# Nanobody variants against an actinomycete nucleotidyl transferase domain

The target was a polymerase nucleotidyl transferase domain-containing protein from Actinomycetes, possibly a single domain of it.

Target sequence: MHEVVESKRHEVELLCRELSVRRLDVFGSAVGDAFDAESSDLDVLVEFGEAAGVDYFDHYFSLKEGLERIFGRSVDVVTVSSIKNPYFKKDVMRTREALYAA

Starting nanobody (VHH): QLQLVESGGGLVQPGGSLRLSCEASGFTVSINDMGWYRQAPGKQRELVAFIQRRGNAVYADSVKGRFTISRDNAKNTVYLQMNSLRPEDTAIYYCAKFLKVRGPDNRPGTVYWGKGTPVTVSS

Computed backbone of the complex, before any changes:
Amino acid sequence: MHEVVESKRHEVELLCRELSVRRLDVFGSAVGDAFDAESSDLDVLVEFGEAAGVDYFDHYFSLKEGLERIFGRSVDVVTVSSIKNPYFKKDVMRTREALYAA
Amino acid sequence: QLQLVESGGGLVQPGGSLRLSCEASGFTVSINDMGWYRQAPGKQRELVAFIQRRGNAVYADSVKGRFTISRDNAKNTVYLQMNSLRPEDTAIYYCAKFLKVRGPDNRPGTVYWGKGTPVTVSS
């Protein structure tokens, strides 16, 4: 996991607790050698807790915008249920590194 | 020059359907986060549908199951298919391009707007 991401772990934990996130992982360039600290977007995989569809949209955008404030860059928030491509799913699961687990 | 041109709005009866189009120029929709906002008279503008550059879509609870955001990358166009329309869906609908966050000067949630297309749902 790139130091730019690791150095923000505490702030991410506070945000995730506030938003009832069950698990947050980074994947993609942030766990490999391709991450550019000046320009790369951040990819995260999220599992929300049991927010039974009532406030999903609000939780999604609060998390996305909160992470963007923390990291100072655009963040793609991907949910496990939204992954339909099996090759992409395998790659994400192989490369993911946990940033937060409740 | 960056431009968003919405079309497809109009007057429709409750239960009806409309498809809004947003043709983009000056940038490529397939590599940007895009969305549809609406503003009803006397209300604040609200995001109702969002599509990530990876293609995942997210919807406000008030429209989930009735609205579908999609894009046609060959036409550089974003769509909003609106089904089972209700009087409370009456608003001006705006296509939006989300700006990239690049440090503190680029706040999350900042968008570039189109001019909007009006939708009226009335008997």

The site on the target combined a helical face (Tyr56, Phe57, Tyr60, Phe61, Lys64), an acidic cluster (Asp41, Asp43, Asp76), a neighbouring patch (Val78, Ser82, Phe88) and the Gly72–Ser74 loop. Numbering is sequential along each chain and follows no antibody scheme. All structures and binding outcomes were predicted in silico, not measured. Each variant was made from, and compared with, the best design so far, called the working design.

## R53Y and G109S

Following R53Y and G109S, the nanobody was predicted to bind far less tightly. In CDR2, Arg53 had formed salt bridges with target Asp41 and Asp76, while Gly109 in CDR3 only grazed target Glu65. The variant could not be placed reliably. Losing the positive charge seemed the likelier cause, although the pair did not separate the two effects.

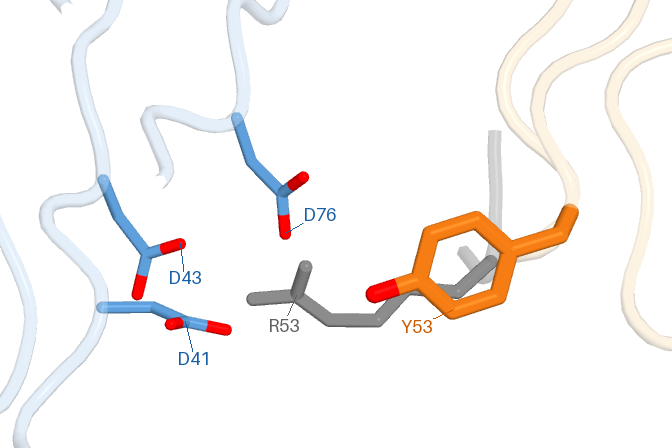
R53Y beside target Asp41, Asp43 and Asp76, with the old side chain gray, the new one orange and target residues blue. Dashes in these pictures mark polar contacts in a single prediction; some don't hold up in repeat predictions, and the text doesn't count them.

## V58W and R102N

With V58W and R102N, modelled binding was greatly diminished, and the docking became uncertain. Val58 in CDR2 had rested against target Tyr56, Phe57 and Tyr60, whereas Arg102 in CDR3 scarcely reached target Gly72. Tryptophan may have been too bulky for that aromatic surface.

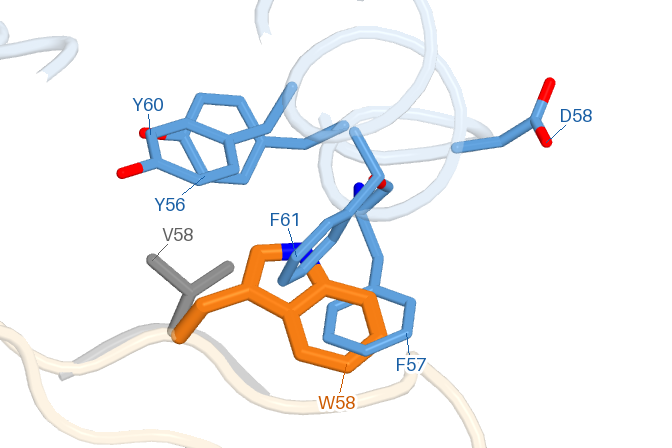
V58W laid onto the earlier pose, near target Tyr56, Phe57, Tyr60 and Phe61.

## N56L

For N56L, the model expected binding to rise. Asn56 in CDR2 had hydrogen-bonded to target Ser82. Leucine gave up that bond but still touched Ser82 and reached target Tyr60, while binder Val58 gained contact with target Phe61. Nonpolar packing apparently outweighed the hydrogen bond, and this variant became the working design.

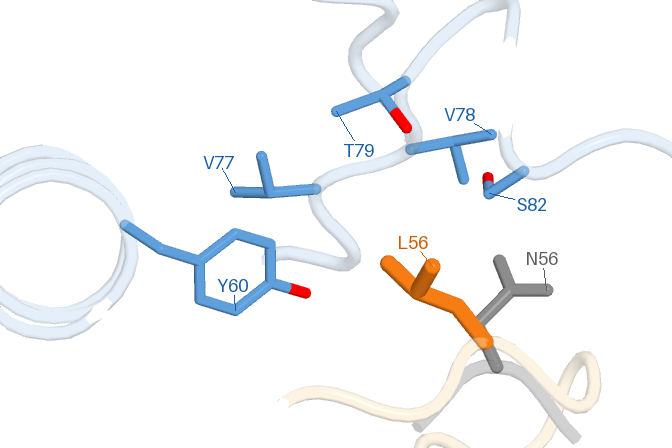
N56L beside target Tyr60, Val78 and Ser82.

## G103M

After G103M, the nanobody was predicted to bind much more weakly. Gly103 in CDR3 had shared a backbone hydrogen bond with target Gly72, and the variant had no dependable binding mode. Glycine allows close approaches and unusual backbone angles, either of which a side chain could have disturbed.

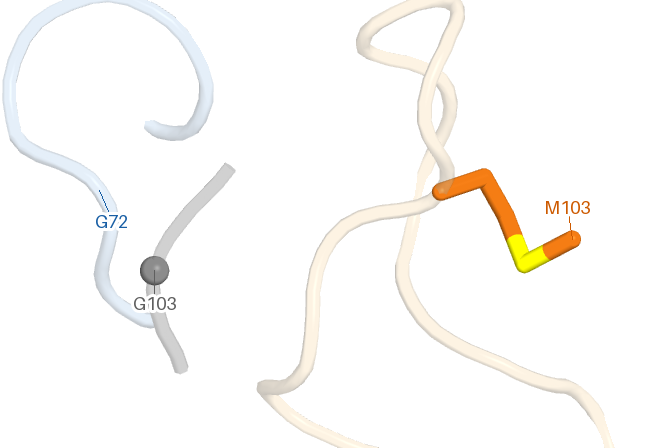
G103M laid onto the earlier pose, next to target Gly72.

## Q52M and L99N

The Q52M and L99N variant showed sharply diminished computed binding, with no convincing placement. Gln52 in CDR2 had hydrogen-bonded to target Tyr60 and the backbone of target Val77, while Leu99 in CDR3 only brushed target Ser74. Methionine lacks the amide that made those bonds, which plausibly contributed.

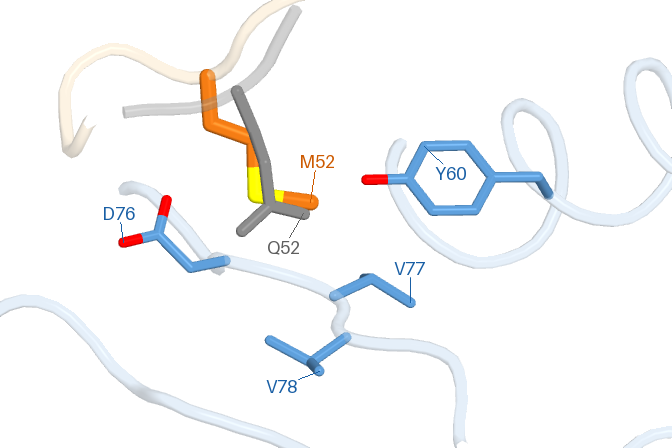
Q52M beside target Tyr60, Asp76 and Val77.

## R54K and Y59L

For R54K and Y59L, both in CDR2, the model expected binding to fall. Arg54 had formed salt bridges with target Asp43 and Asp76. Lysine, with its smaller charged group, bridged only Asp43 and lay against Asp76. Binder Arg53 traded its bridge to Asp43 for contact with target Asp41, and binder Val58 lost target Phe61. Position 59 stayed marginal to target Phe57, so the lysine seemed the likelier cause.

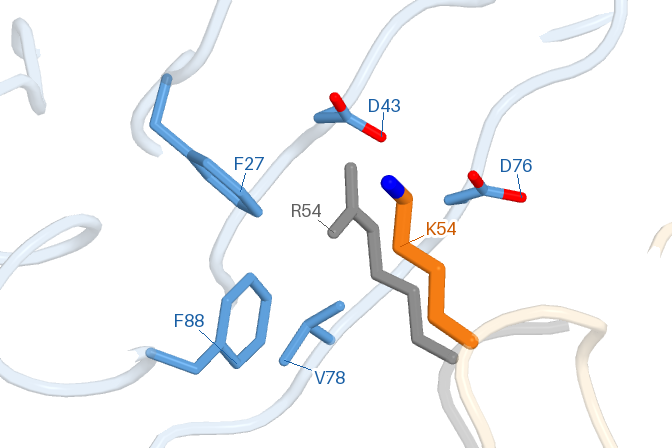
R54K among target Asp43, Asp76 and Phe88.

## R53G

Following R53G, the nanobody was predicted to bind far less tightly. In the working design, Arg53 formed salt bridges with target Asp43 and Asp76. Glycine removed both the charge and the reach, and no reliable complex emerged, suggesting that the acidic cluster favored a long, basic partner here.

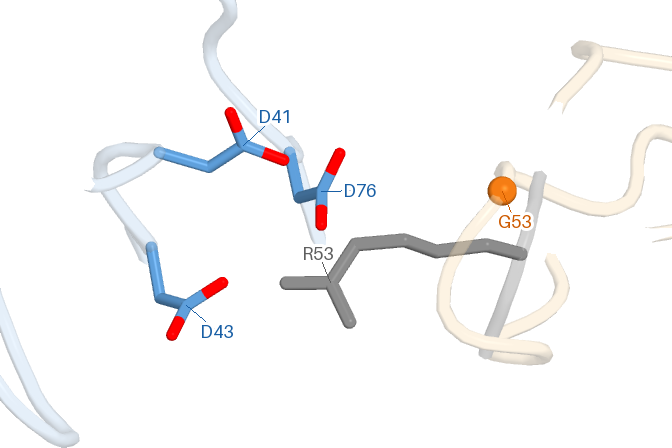
R53G facing target Asp41, Asp43 and Asp76.

## R53N and V101I

With R53N and V101I, predicted binding was greatly diminished and the orientation was unresolved. Neutral asparagine could not reproduce the salt bridges of binder Arg53. Val101 in CDR3 had nestled against target Glu68, Gly72 and Arg73, with its backbone hydrogen-bonded to target Ser74. Isoleucine might have crowded that fit, but its effect was not isolated.

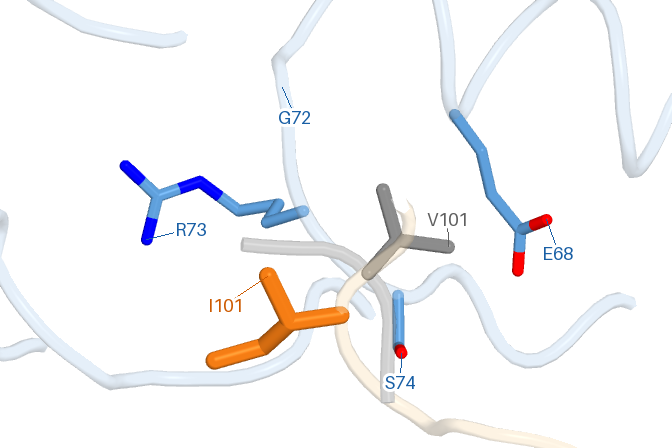
V101I laid onto the earlier pose, near target Glu68, Gly72, Arg73 and Ser74.

## R53Y

For R53Y alone, the model expected binding to fall steeply, and it found no trustworthy arrangement. Tyrosine offered bulk and a hydroxyl but no charge for target Asp43 and Asp76. Read alongside R53G, this suggested that size could not substitute for arginine's chemistry.

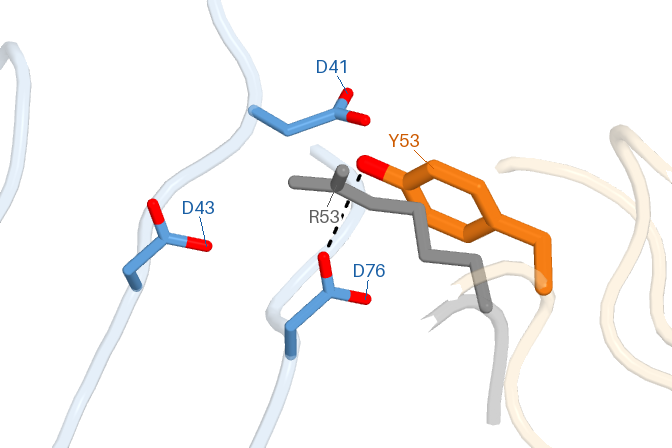
R53Y near target Asp41, Asp43 and Asp76.

## L56S and G103I

After L56S and G103I, the nanobody was predicted to bind much less tightly and could not be positioned with confidence. Serine shortened the side chain that had met target Tyr60 and Ser82, while isoleucine added bulk where the binder backbone had bonded to target Gly72. Either could have been responsible.

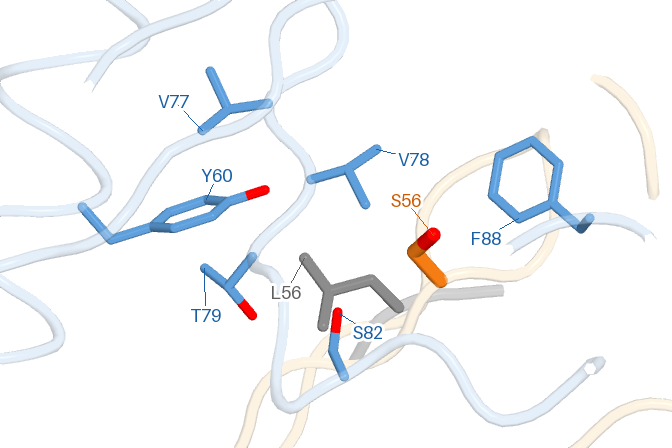
L56S beside target Tyr60, Val78 and Ser82.

## Q52W

The Q52W variant had severely diminished modelled binding and no credible docking. Like methionine, tryptophan removed the amide that had engaged target Tyr60 and Val77, and its large ring probably fitted poorly so near the target strand.

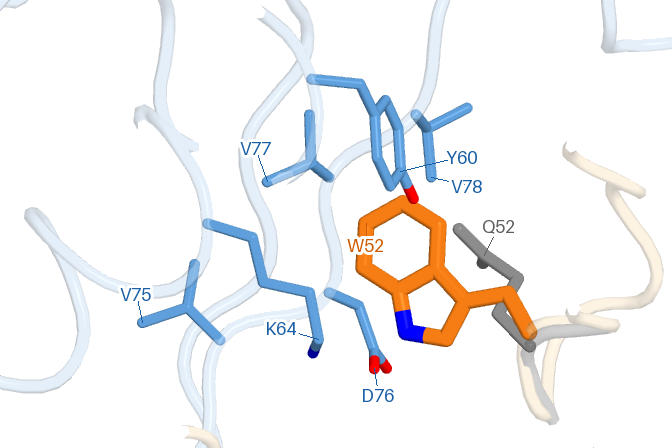
Q52W laid onto the earlier pose, near target Tyr60, Lys64, Asp76 and Val77.

## D33G

For D33G, the model expected binding to drop sharply, leaving the complex ill defined. Asp33 in CDR1 had formed a salt bridge with target Lys64 while sitting near the like-charged target Asp76. From this variant alone, the lost bridge could not be distinguished from the loop flexibility that glycine can introduce.

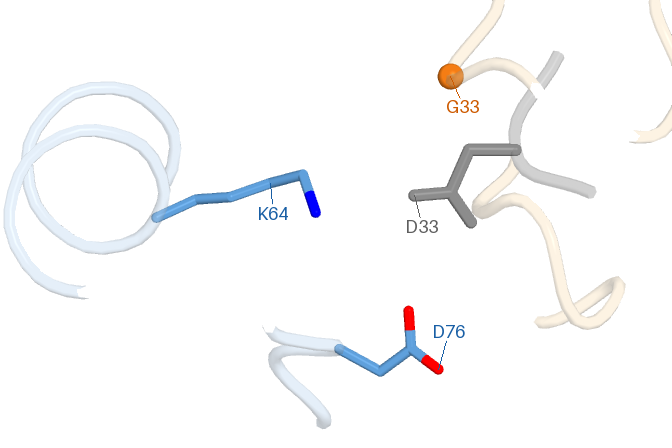
D33G beside target Lys64 and Asp76.

## F50V

Following F50V, the nanobody was predicted to bind far more weakly, with no secure placement. Phe50 in CDR2 had lain against target Tyr60, Phe61 and Lys64. Valine is also hydrophobic but was probably too short to cover that stretch of helix.

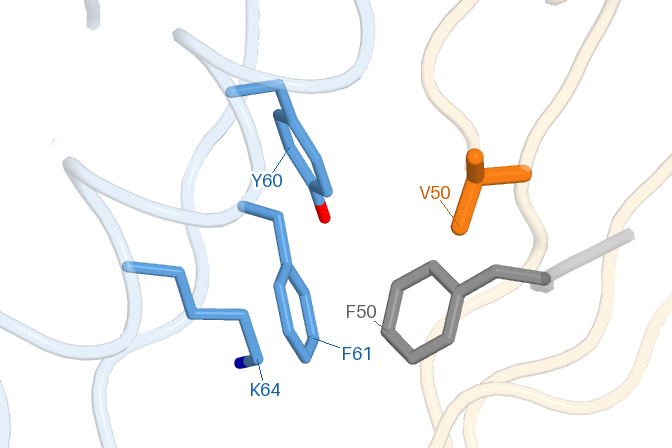
F50V facing target Tyr60, Phe61 and Lys64.

## R54Y and L56I

With R54Y and L56I, computed binding was enhanced. Tyr54 exchanged arginine's salt bridges for a hydrogen bond to target Asp43 and packing against target Asp43, Asp76, Val78 and Phe88. Ile56 met target Val78 and Ser82, where leucine had met Tyr60 and Ser82. Binder Gln52 lost its bond to Tyr60. Better coverage of the nonpolar patch may explain the gain, though neither replacement could be credited alone. Both entered the working design.

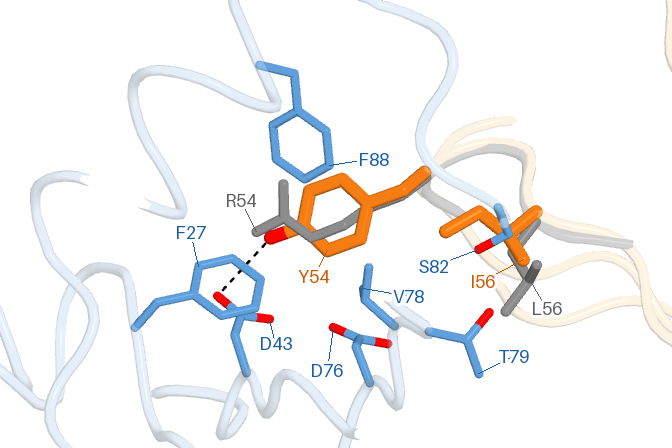
R54Y and L56I among target Asp43, Asp76, Val78, Ser82 and Phe88.

## Q52N

For Q52N, the model expected binding to rise. The shorter amide kept the hydrogen bond to the target Val77 backbone and restored the one to target Tyr60, apparently suiting the altered CDR2 better. The gain came even though binder Arg53 lost its salt bridges to target Asp43 and Asp76. Q52N was carried forward.

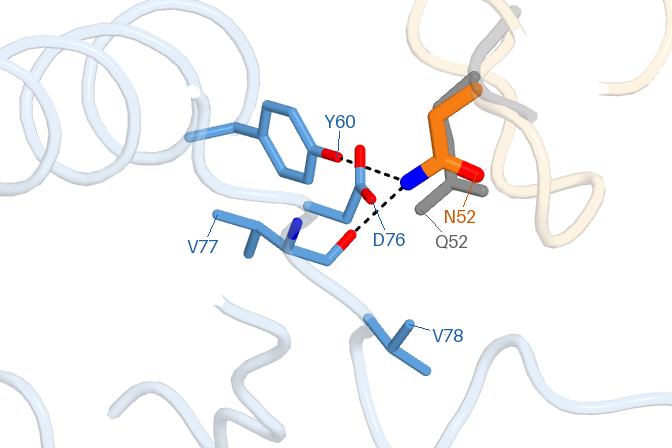
Q52N beside target Tyr60, Asp76 and Val77.

## K100H and G103M

After K100H and G103M in CDR3, the nanobody was predicted to bind far less tightly. His100 touched target Ser74 in place of lysine's salt bridge to target Asp41. Met103 lost the bond to target Gly72 and made no consistent contact. Binder Val101 also lost target Arg73 and its backbone pairing with Ser74. The loop seemed to have loosened, and although binder Arg53 regained its bridges, they did not compensate. Since G103M had been damaging alone, the cost of K100H remained unclear.

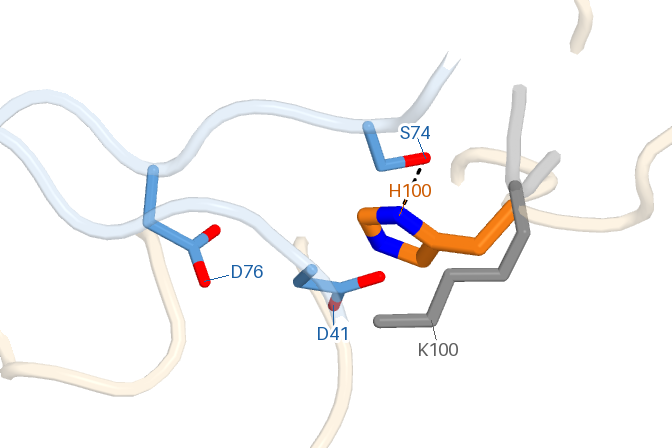
K100H near target Asp41, Ser74 and Asp76.

## I56W and V58L

The I56W and V58L variant showed greatly diminished predicted binding. Ile56 by then touched target Tyr60, Val78 and Ser82, and tryptophan added target Tyr56 and Thr79. Leu58 kept valine's aromatic partners. However, binder Asn52 lost its bond to target Tyr60, binder Phe50 lost target Lys64, and binder Tyr54 lost target Phe27. The added bulk may have bought local contact by displacing its neighbours.

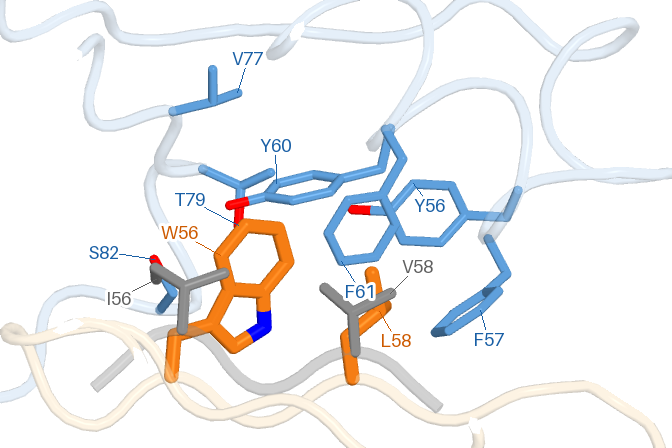
I56W and V58L against target Tyr56, Phe57, Tyr60, Phe61, Thr79 and Ser82.

## D33S

For D33S, the model expected binding to hold about level, and the working design kept Asp33. Serine lost the salt bridge to target Lys64 and only skimmed target Asp76, so relief of charge repulsion may have offset the loss. This made flexibility a more plausible explanation for D33G, although the two were tested in different backgrounds.

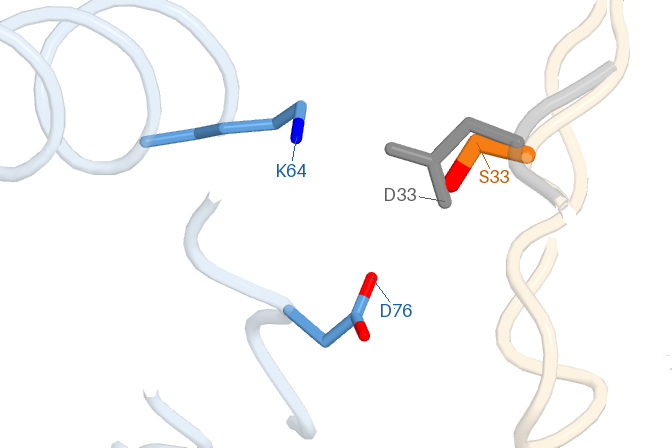
D33S beside target Lys64 and Asp76.

## F50I and P108K

Following F50I and P108K, the nanobody was predicted to bind much more weakly. Ile50 retained target Phe61 but lost Tyr60 and Lys64. Pro108 in CDR3 had rested on target Glu65, Glu68 and Arg69, whereas lysine hardly reached Glu65 despite its complementary charge. Thinner packing at both positions probably contributed.

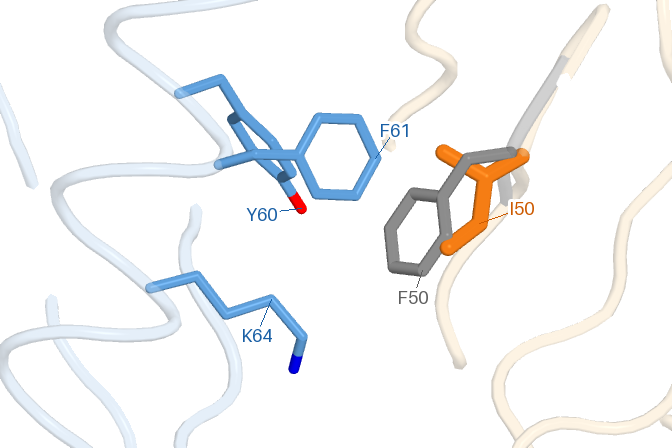
F50I facing target Tyr60, Phe61 and Lys64.

## The final design

The best design overall carried Q52N, R54Y and N56I relative to the start. Its predicted binding was far better than the starting nanobody's, and its interface was modelled with confidence.

Final sequence: QLQLVESGGGLVQPGGSLRLSCEASGFTVSINDMGWYRQAPGKQRELVAFINRYGIAVYADSVKGRFTISRDNAKNTVYLQMNSLRPEDTAIYYCAKFLKVRGPDNRPGTVYWGKGTPVTVSS

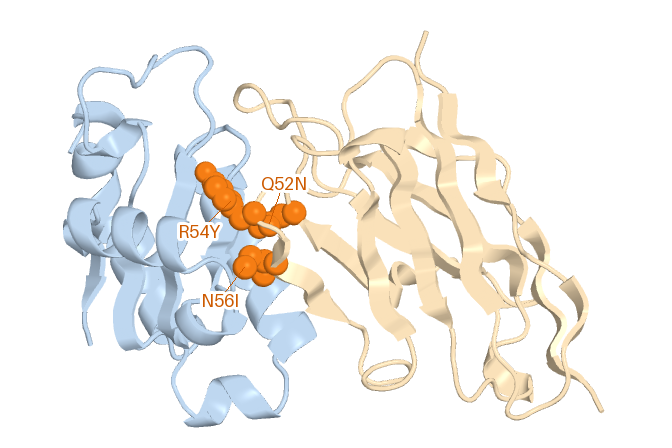
The final complex, with the target pale blue, the binder pale orange and the side chains that differ from the start as orange spheres.

## What this target wants from a binder

The predictions favored a CDR2 fitted closely to the target's helix and adjoining strand. On the binder, that meant an aromatic Phe50, a short hydrogen-bonding amide at 52, a medium aliphatic residue at 56 and a compact Val58, with framework Leu47 also covering target Phe57 and Phe61. Tyr54, introduced together with Ile56, spanned the acidic and nonpolar patches. Arginine was preferred at 53 in every comparison, although its salt bridges were absent from the final model, so those contacts may not fully explain its value.

In CDR3, the favored designs kept backbone hydrogen bonds from Val101 and Gly103 to the target loop, flanked by Lys100 at target Asp41 and Pro108 on the target helix. Binder position 33 accepted aspartate or serine.

The predictions argued against glycine at 33, a smaller residue at 50, a neutral one at 53, a large hydrophobic one at 52 and added bulk at 103. With less certainty, because those replacements came in pairs, they also disfavored lysine at 54 and tryptophan at 56 or 58.